The starting design was an antibody Fv of 239 residues that found no reliably defined seat on its target, the large ribosomal subunit protein eL20 of a Candidatus Bathyarchaeota archaeon. All structures and binding effects described here were computed, and would need confirming by experiment.

Target sequence, possibly a single domain: METLNVKVFRVAGEVRKPTTKIRFNLRVRSVKAEDAVEQVLSELGGRYKAKRFEIKIERVEEEPQQP

Starting design: VH: QVQLVQSGAEVKKPGSSVKVSCKASGGTTKILEIGWVRQAPGQGLEWVGSVNKLDGETNYARKFQGRVTITADKSSNIAYMELTSLRFEDTAVYYCARIVKGGTIYIYDDPPDYDDVWGQGTTVTVSS VL: QSALTQPPSASGSPGQSVTISCTGTYNDAINENSVSWYQQHAGKVPKLMIFEVSKRPSGVPDRFSGSKSGNTASLTVSGLQAEDEADYYCSSEDDSLDIFVFGGGTKLTVL

Structure prediction before any mutation:
Amino acid sequence: METLNVKVFRVAGEVRKPTTKIRFNLRVRSVKAEDAVEQVLSELGGRYKAKRFEIKIERVEEEPQQP
Amino acid sequence: QVQLVQSGAEVKKPGSSVKVSCKASGGTTKILEIGWVRQAPGQGLEWVGSVNKLDGETNYARKFQGRVTITADKSSNIAYMELTSLRFEDTAVYYCARIVKGGTIYIYDDPPDYDDVWGQGTTVTVSS
Amino acid sequence: QSALTQPPSASGSPGQSVTISCTGTYNDAINENSVSWYQQHAGKVPKLMIFEVSKRPSGVPDRFSGSKSGNTASLTVSGLQAEDEADYYCSSEDDSLDIFVFGGGTKLTVL
């Protein structure tokens, strides 16, 4: 039985609004970096009304797993 | 952990071009936005421009507009800076680096622990 | 003319405090809390000492502090030590041009 390889990713970047610049650094649980980025894009869209063209992803970091 | 490794030193003639590479390797951090900074001998740091590896968006300092092209190959995890019509004053060390930005509003789950990442530098000498 | 102006030099004695200024030549140059400070020893790559105006990366001693008031950011080095002798650069995002800028640099001498 293979356990899930769910990892914690830290995804950082900015949302570029006409009059403000929102910096984000969010932790998400995901299997891989590409999925983590998609989750963050969806969360920013849903929670903060950020359109995808307004969002710039600058960094994706896999956090070390606790032993 | 993550490292930015740059291509080797170059000696170029005036009027020619140079293309410097910057490869991210190692560690668990993927750096998607890469900036380029140069430093002429005995001079300060000077912004050249940047590229986002994810969407290819670039920003260039006005001084280099028209002479610089910064690109990224997402499949190889390499970014490039090409500078054309080289002049003697383009002699410098060229760095790639992760660029640290600020903003007016911050959405952080936890305070991040964050170190900068700089390449080792590529010396470009323009000489006749 | 650089968008960020720094004094070309600063000095202090061991154990004292020194403050290096970084002033925008127009109001939007540093108003967005985007100021970083870099230390560069001779022959070395720059090292980030302060980001987001006042935050320190892990491993940077707390005797380095940053602040901003209006259009001027400041780096303060307290308890000055010989190894603090280096060049210091401020940087900021220029919102009007959507690019980064560096100050001209300040050579800090420990007397």
């Amino acid at each position: 039985m293979e356990t899930l390889n769910v990892k914690v990713f830290r995804v950082a970047g900015e949302v570029r609004k006409p009059t403000t610049k929102i910096r984000f650094n969010l932790r998400v649980r995901s299997v891989k970096a590409e999925d983590a980025v998609e989750q963050v894009l969806s969360e920013l869209g849903g929670r903060y009304k950020a359109k995808r063209f307004e969002i710039k992803i600058e960094r994706v970091e896999e956090e070390p797993q606790q032993p | 952990q993550v490292q930015l490794v740059q291509s080797g030193a170059e000696v170029k003639k005036p009027g020619s071009s140079v293309k410097v590479s910057c490869k991210a390797s190692g560690g668990t951090t993927k750096i998607l936005e890469i900036g380029w900074v140069r430093q002429a001998p005995g001079q300060g740091l000077e912004w050249v421009g940047s590229v986002n590896k994810l969407d290819g968006e670039t920003n260039y300092a006005r001084k280099f507009q028209g002479r610089v092209t910064i690109t990224a190959d997402k499949s190889s995890n390499i970014a490039y800076m090409e500078l054309t019509s080289l002049r003697f004053e383009d002699t410098a060390v060229y760095y790639c680096a992760r660029i640290v930005k600020g903003g007016t509003i911050y959405i952080y789950d936890d305070p991040p622990d964050y170190d900068d990442v700089w390449g080792q530098g590529t010396t470009v000498t323009v000489s006749s | 003319q650089s968008a960020l102006t720094q004094p070309p030099s600063a000095s202090g004695s061991p154990g004292q405090s020194v403050t290096i200024s970084c002033t925008g030549t127009y109001n939007d140059a540093i108003n967005e809390n985007s100021v970083s400070w870099y230390q560069q020893h001779a022959g070395k790559v720059p090292k980030l000492m302060i980001f987001e105006v006042s935050k320190r990366p892990s491993g940077v001693p707390d005797r380095f502090s940053g602040s901003k008031s209006g259009n001027t950011a400041s780096l303060t080095v307290s308890g000055l030590q010989a190894e603090d002798e280096a060049d210091y650069y401020c940087s900021s995002e220029d919102d009007s041009l959507d690019i980064f800028v560096f100050g001209g640099g300040t050579k800090l001498t420990v007397l």

Binder residues are marked HC (heavy chain) or LC (light chain), and numbering is sequential along each chain rather than by an antibody scheme. Each variant was made from the incumbent, the best design up to that point.

## Variant 1: HC 101 and 108

The variant carrying HC K101E and Y108G had about the same predicted affinity as the starting design. Reversing a charge and removing a ring in CDR-H3 left the binder's placement unresolved.

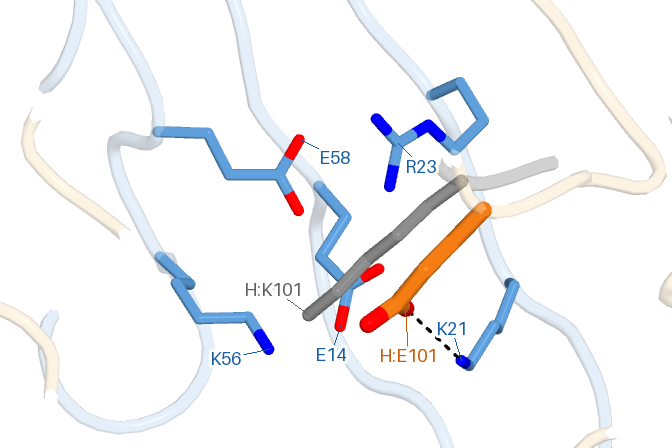
HC K101E with target K21, R23, K56 and E58, showing the old side chain in gray, the new in orange and target residues in blue. Here and below, any dashes link polar atoms that lie close in one sampled model; a bond that most other predictions lack is treated as absent in the text.

## Variant 2: HC 106 and 109

The complex bearing HC Y106D and D109W was predicted to be less tight than the incumbent's. An aromatic and an acidic position traded character, but neither design docked clearly enough to explain the loss.

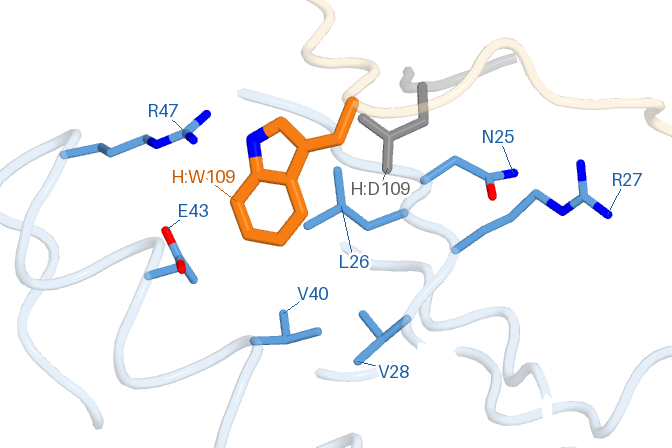
HC D109W with target N25, L26, R27 and V28.

## Variant 3: HC 108

The computed effect of HC Y108V on binding was neutral. Exchanging the phenol ring for a small branched side chain produced no defined interface.

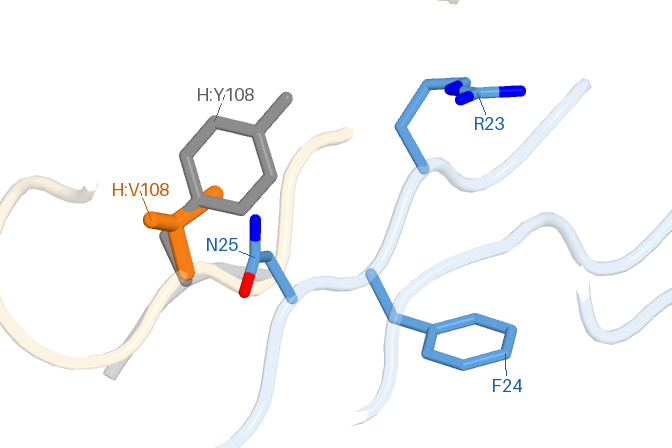
HC Y108V with target R23, F24 and N25.

## Variant 4: HC 102, 104 and 106

With HC G102Y, T104Y and Y106D in place, modelled binding was weaker than the incumbent's. CDR-H3 gained two rings and lost another, with no dependable contacts to show which change mattered.

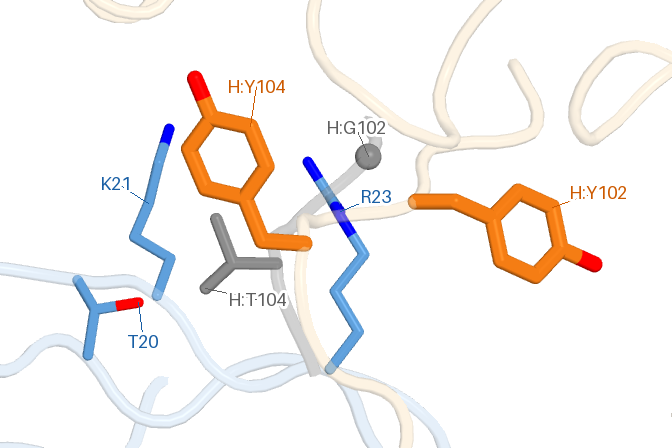
HC G102Y and T104Y with target T20, K21 and R23.

## Variant 5: HC 29 and 105

The HC T29W and I105Q variant roughly matched the incumbent in predicted affinity. More bulk in CDR-H1 and more polarity in CDR-H3 left the orientation uncertain.

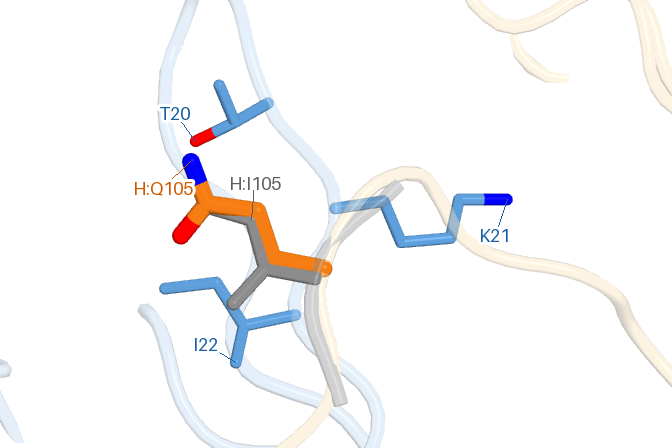
HC I105Q with target T20, K21 and I22.

## Variant 6: HC 33 and 103

The complex with HC E33F and G103L was computed to hold less tightly than the incumbent's. Both substitutions added hydrophobic surface, but no settled binding mode emerged to account for the decline.

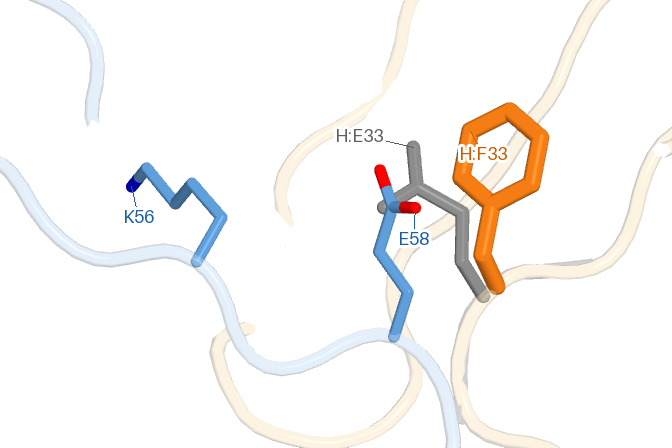
HC E33F with target K56 and E58.

## Variant 7: HC 52, 98 and 112

The expected effect of HC N52R, R98M and P112Q was a reduction in binding. The geometry was again too uncertain to interpret, and the starting design remained the incumbent.

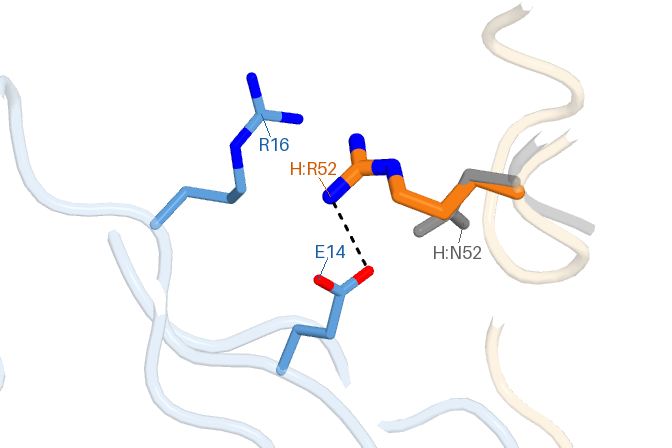
HC N52R with target E14 and R16, the old binder laid onto the new pose.

## Variant 8: HC 98

With HC R98Q in place, predicted binding was stronger, and this variant became the incumbent. The binder now took a defined position, in which HC Q98 hydrogen-bonded to the backbone of target E58 and to target R59, against which it also rested. An arginine here would probably have repelled R59. Methionine, tried in variant 7 alongside other changes, also removed the charge, but lacked the hydrogen-bonding amide of glutamine.

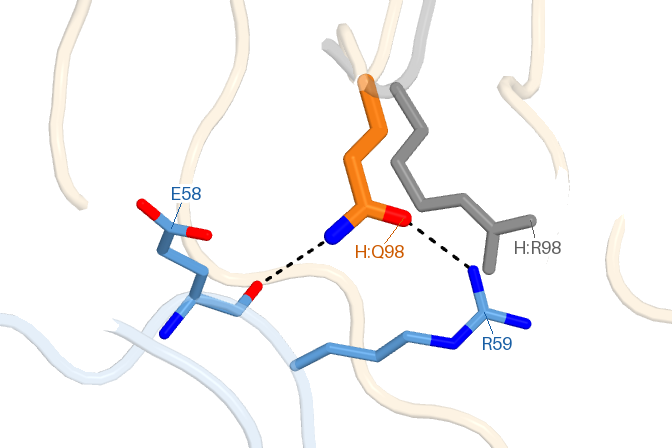
HC R98Q with target E58 and R59.

## Variant 9: HC 30 and 55

The HC K30R and D55T variant had much the same computed affinity as the incumbent and was not kept. HC R30 preserved the lysine's contact with target A33 and its backbone bond to V60, and added a salt bridge to E34. Meanwhile HC T55 gave up the bridge to target K56, and LC D98 lost its own to target R16. Gains and losses may have cancelled, or these ion pairs may have been worth little.

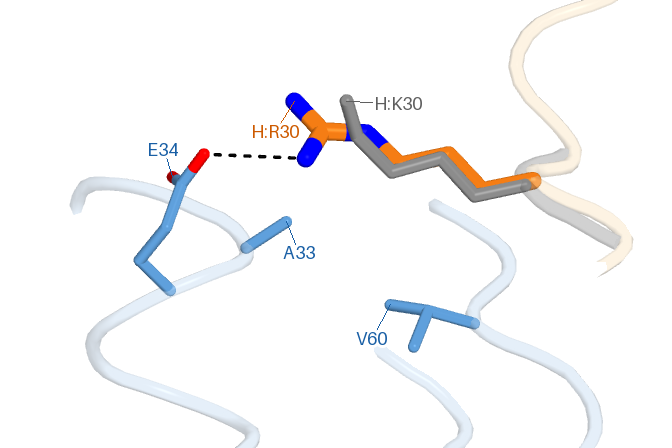
HC K30R with target A33, E34 and V60.

## Variant 10: HC 101, 102 and 114

The complex bearing HC K101T, G102F and Y114H was predicted to be far looser than the incumbent's, and its defined arrangement disappeared. HC K101 had formed a salt bridge with target E58, while HC G102 had only grazed target K21 and R23, and HC Y114 was similarly peripheral. Loss of the bridge and crowding by phenylalanine were both plausible causes, though neither was isolated.

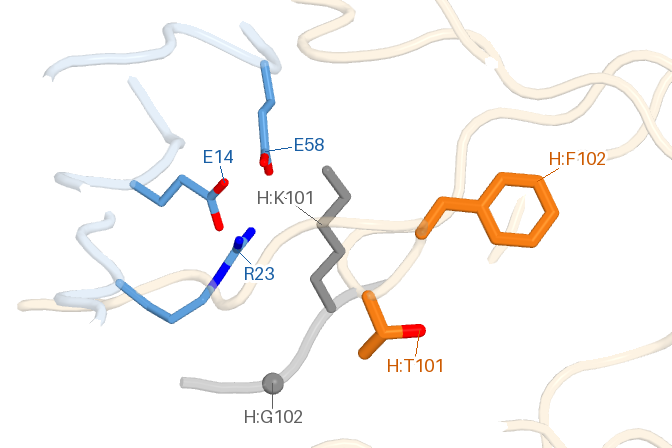
HC K101T and G102F with target E14, R23 and E58, the variant laid onto the earlier design's pose.

## Variant 11: HC 57 and 102

The modelled effect of HC E57R and G102A was a large improvement in binding, and both were carried forward. HC E57 had formed salt bridges with target R16 and K56; the arginine instead hydrogen-bonded to the backbone of target F53 and I55. A guanidinium group suits such a site because it can donate to several carbonyls at once. HC A102 gained a backbone hydrogen bond to target K21.

Nearby, target K56 changed salt-bridge partner from HC D55 to HC E33 and came against HC N52, while HC K101 settled on target R23. Credit belonged to the two substitutions jointly.

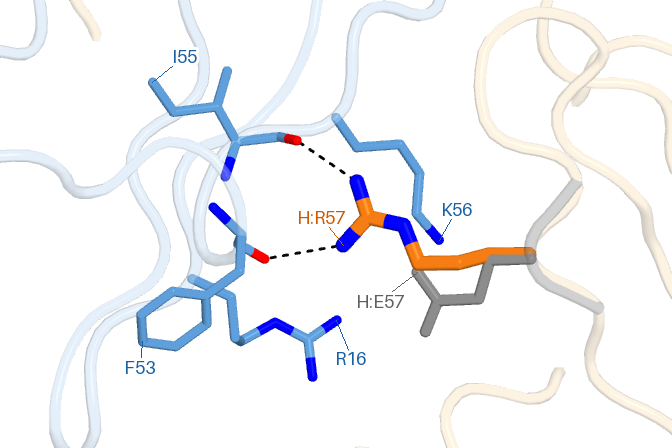
HC E57R with target R16, F53, I55 and K56.

## Variant 12: HC 57

With HC R57Y in place, predicted binding was far weaker than the incumbent's. The tyrosine lay against target K56 but lost the bonds to the F53 and I55 backbone, and K56 returned from HC E33 to HC D55. This single substitution pointed to a real role for the arginine, probably through a reach and hydrogen bonding that ring packing could not replace.

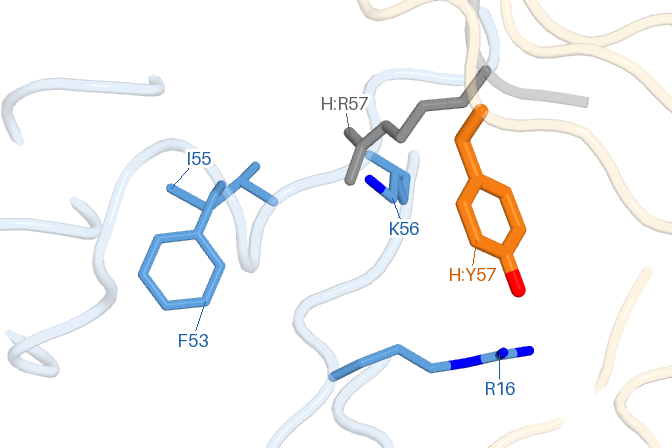
HC R57Y with target R16, F53, I55 and K56.

## Variant 13: HC 28, 98 and 109

The HC T28L, Q98M and D109Y variant fell far below the incumbent in computed affinity. HC L28 still bonded to the backbone of target E62 and gained packing against E62 and P64. However, HC M98 merely leaned on target R59, without glutamine's hydrogen bonds. HC D109 had bonded to the backbone of target N25 and R27, whereas the tyrosine only brushed them. The lost polar contacts likely outweighed the added packing.

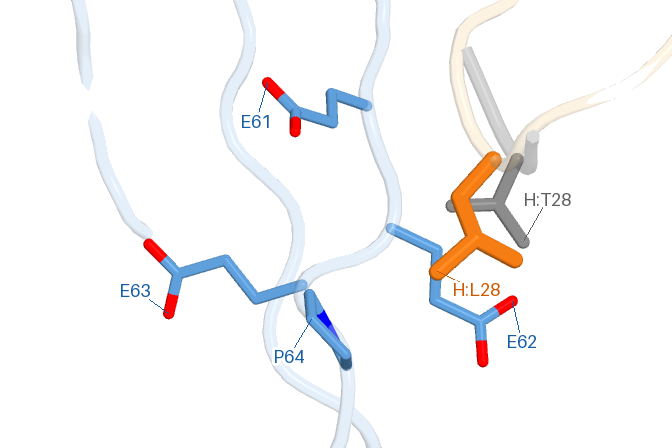
HC T28L with target E61, E62, E63 and P64.

## Variant 14: HC 55

The HC D55Y complex was modelled as less tight than the incumbent's. The aspartate had scarcely reached target I55, and the tyrosine made only glancing contact with target L41 and R52. HC R57 gained packing on target F53, while HC N52 lost it on K56. The ring may have disturbed its neighbours, but the contacts gave no clear explanation.

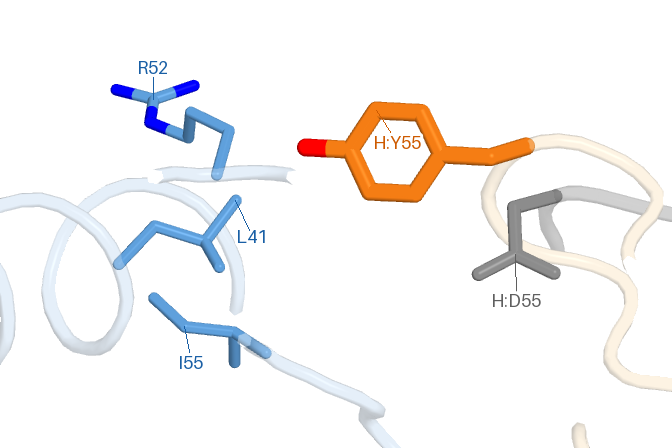
HC D55Y with target L41, R52 and I55.

## Variant 15: HC 103, 106 and 108

The predicted effect of HC G103L, Y106N and Y108F was a large reduction in binding. HC L103 gained packing against target R23, but HC N106 largely lost it, and HC F108 kept only target F24 of the tyrosine's partners R23, F24 and N25. Backbone bonds from HC A102 and T104 to target K21 also vanished, suggesting that the loop had loosened from the target strand.

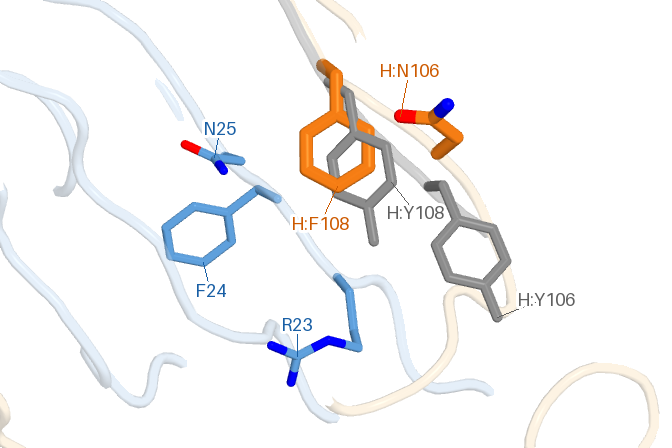
HC Y106N and Y108F with target R23, F24 and N25.

## Variant 16: HC 102 and LC 93

With HC A102N and LC E93W in place, computed binding was far weaker than the incumbent's. HC N102 retained the backbone bond to target K21, but LC W93 replaced a salt bridge to that lysine with marginal contact. HC Y108 also lost target R23, and LC D98 its bridge to target K56. Removing the acid was a plausible cause, although the larger residue at HC 102 could have contributed.

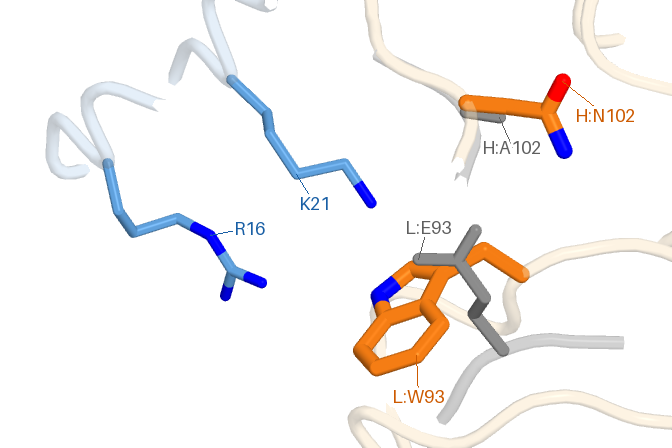
HC A102N and LC E93W with target R16 and K21.

## Variant 17: HC 105, HC 110 and LC 98

The variant with HC I105K, HC D110G and LC D98N had higher predicted affinity and became the incumbent. Like isoleucine, HC K105 packed against target T20 and I22, presumably through its methylene groups, and paired with the backbone of K21 and R23. HC G110 surrendered salt bridges to target R10 and R27. LC N98 traded bridges to target R16 and K56 for a hydrogen bond and packing with R16, and removed a negative charge near target E14. Relief of that repulsion may have helped, but no substitution was tested alone.

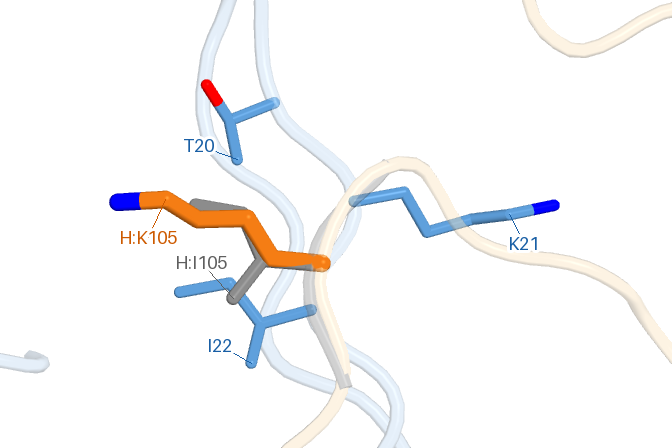
HC I105K with target T20, K21 and I22.

## The resulting design

Variant 17 was the best overall, predicted to bind far better than the start. It carried HC E57R, R98Q, G102A, I105K and D110G, together with LC D98N.

Final sequence: VH: QVQLVQSGAEVKKPGSSVKVSCKASGGTTKILEIGWVRQAPGQGLEWVGSVNKLDGRTNYARKFQGRVTITADKSSNIAYMELTSLRFEDTAVYYCAQIVKAGTKYIYDGPPDYDDVWGQGTTVTVSS VL: QSALTQPPSASGSPGQSVTISCTGTYNDAINENSVSWYQQHAGKVPKLMIFEVSKRPSGVPDRFSGSKSGNTASLTVSGLQAEDEADYYCSSEDDSLNIFVFGGGTKLTVL

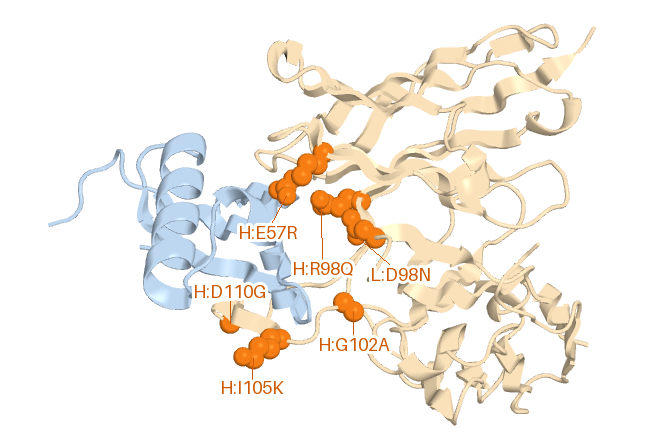
The final complex, with the target pale blue, the binder pale orange and side chains that differ from the start as orange spheres.

The predictions favored a binder that paired its backbone with two target strands. HC residues T104, K105, I107 and D109 followed target K21 to N25, supported by packing from HC Y106, I107 and Y108. HC K30, L32 and E33 engaged target E58 and V60. Around this second strand, the best-supported preferences were for side chains that bonded to target backbone: arginine at HC 57 and a neutral glutamine at HC 98.

Evidence from combined substitutions more tentatively favored a small residue at HC 102, aspartate at HC 109, lysine at HC 101 opposite target E58, and an acid at LC 93 opposite target K21. Several other salt bridges appeared dispensable. The predictions argued against arginine at HC 98, tyrosine at HC 55 or 57 and, less certainly, bulk at HC 102 or 103. Above all, they disfavored giving up hydrogen bonds to the target backbone in exchange for hydrophobic contact.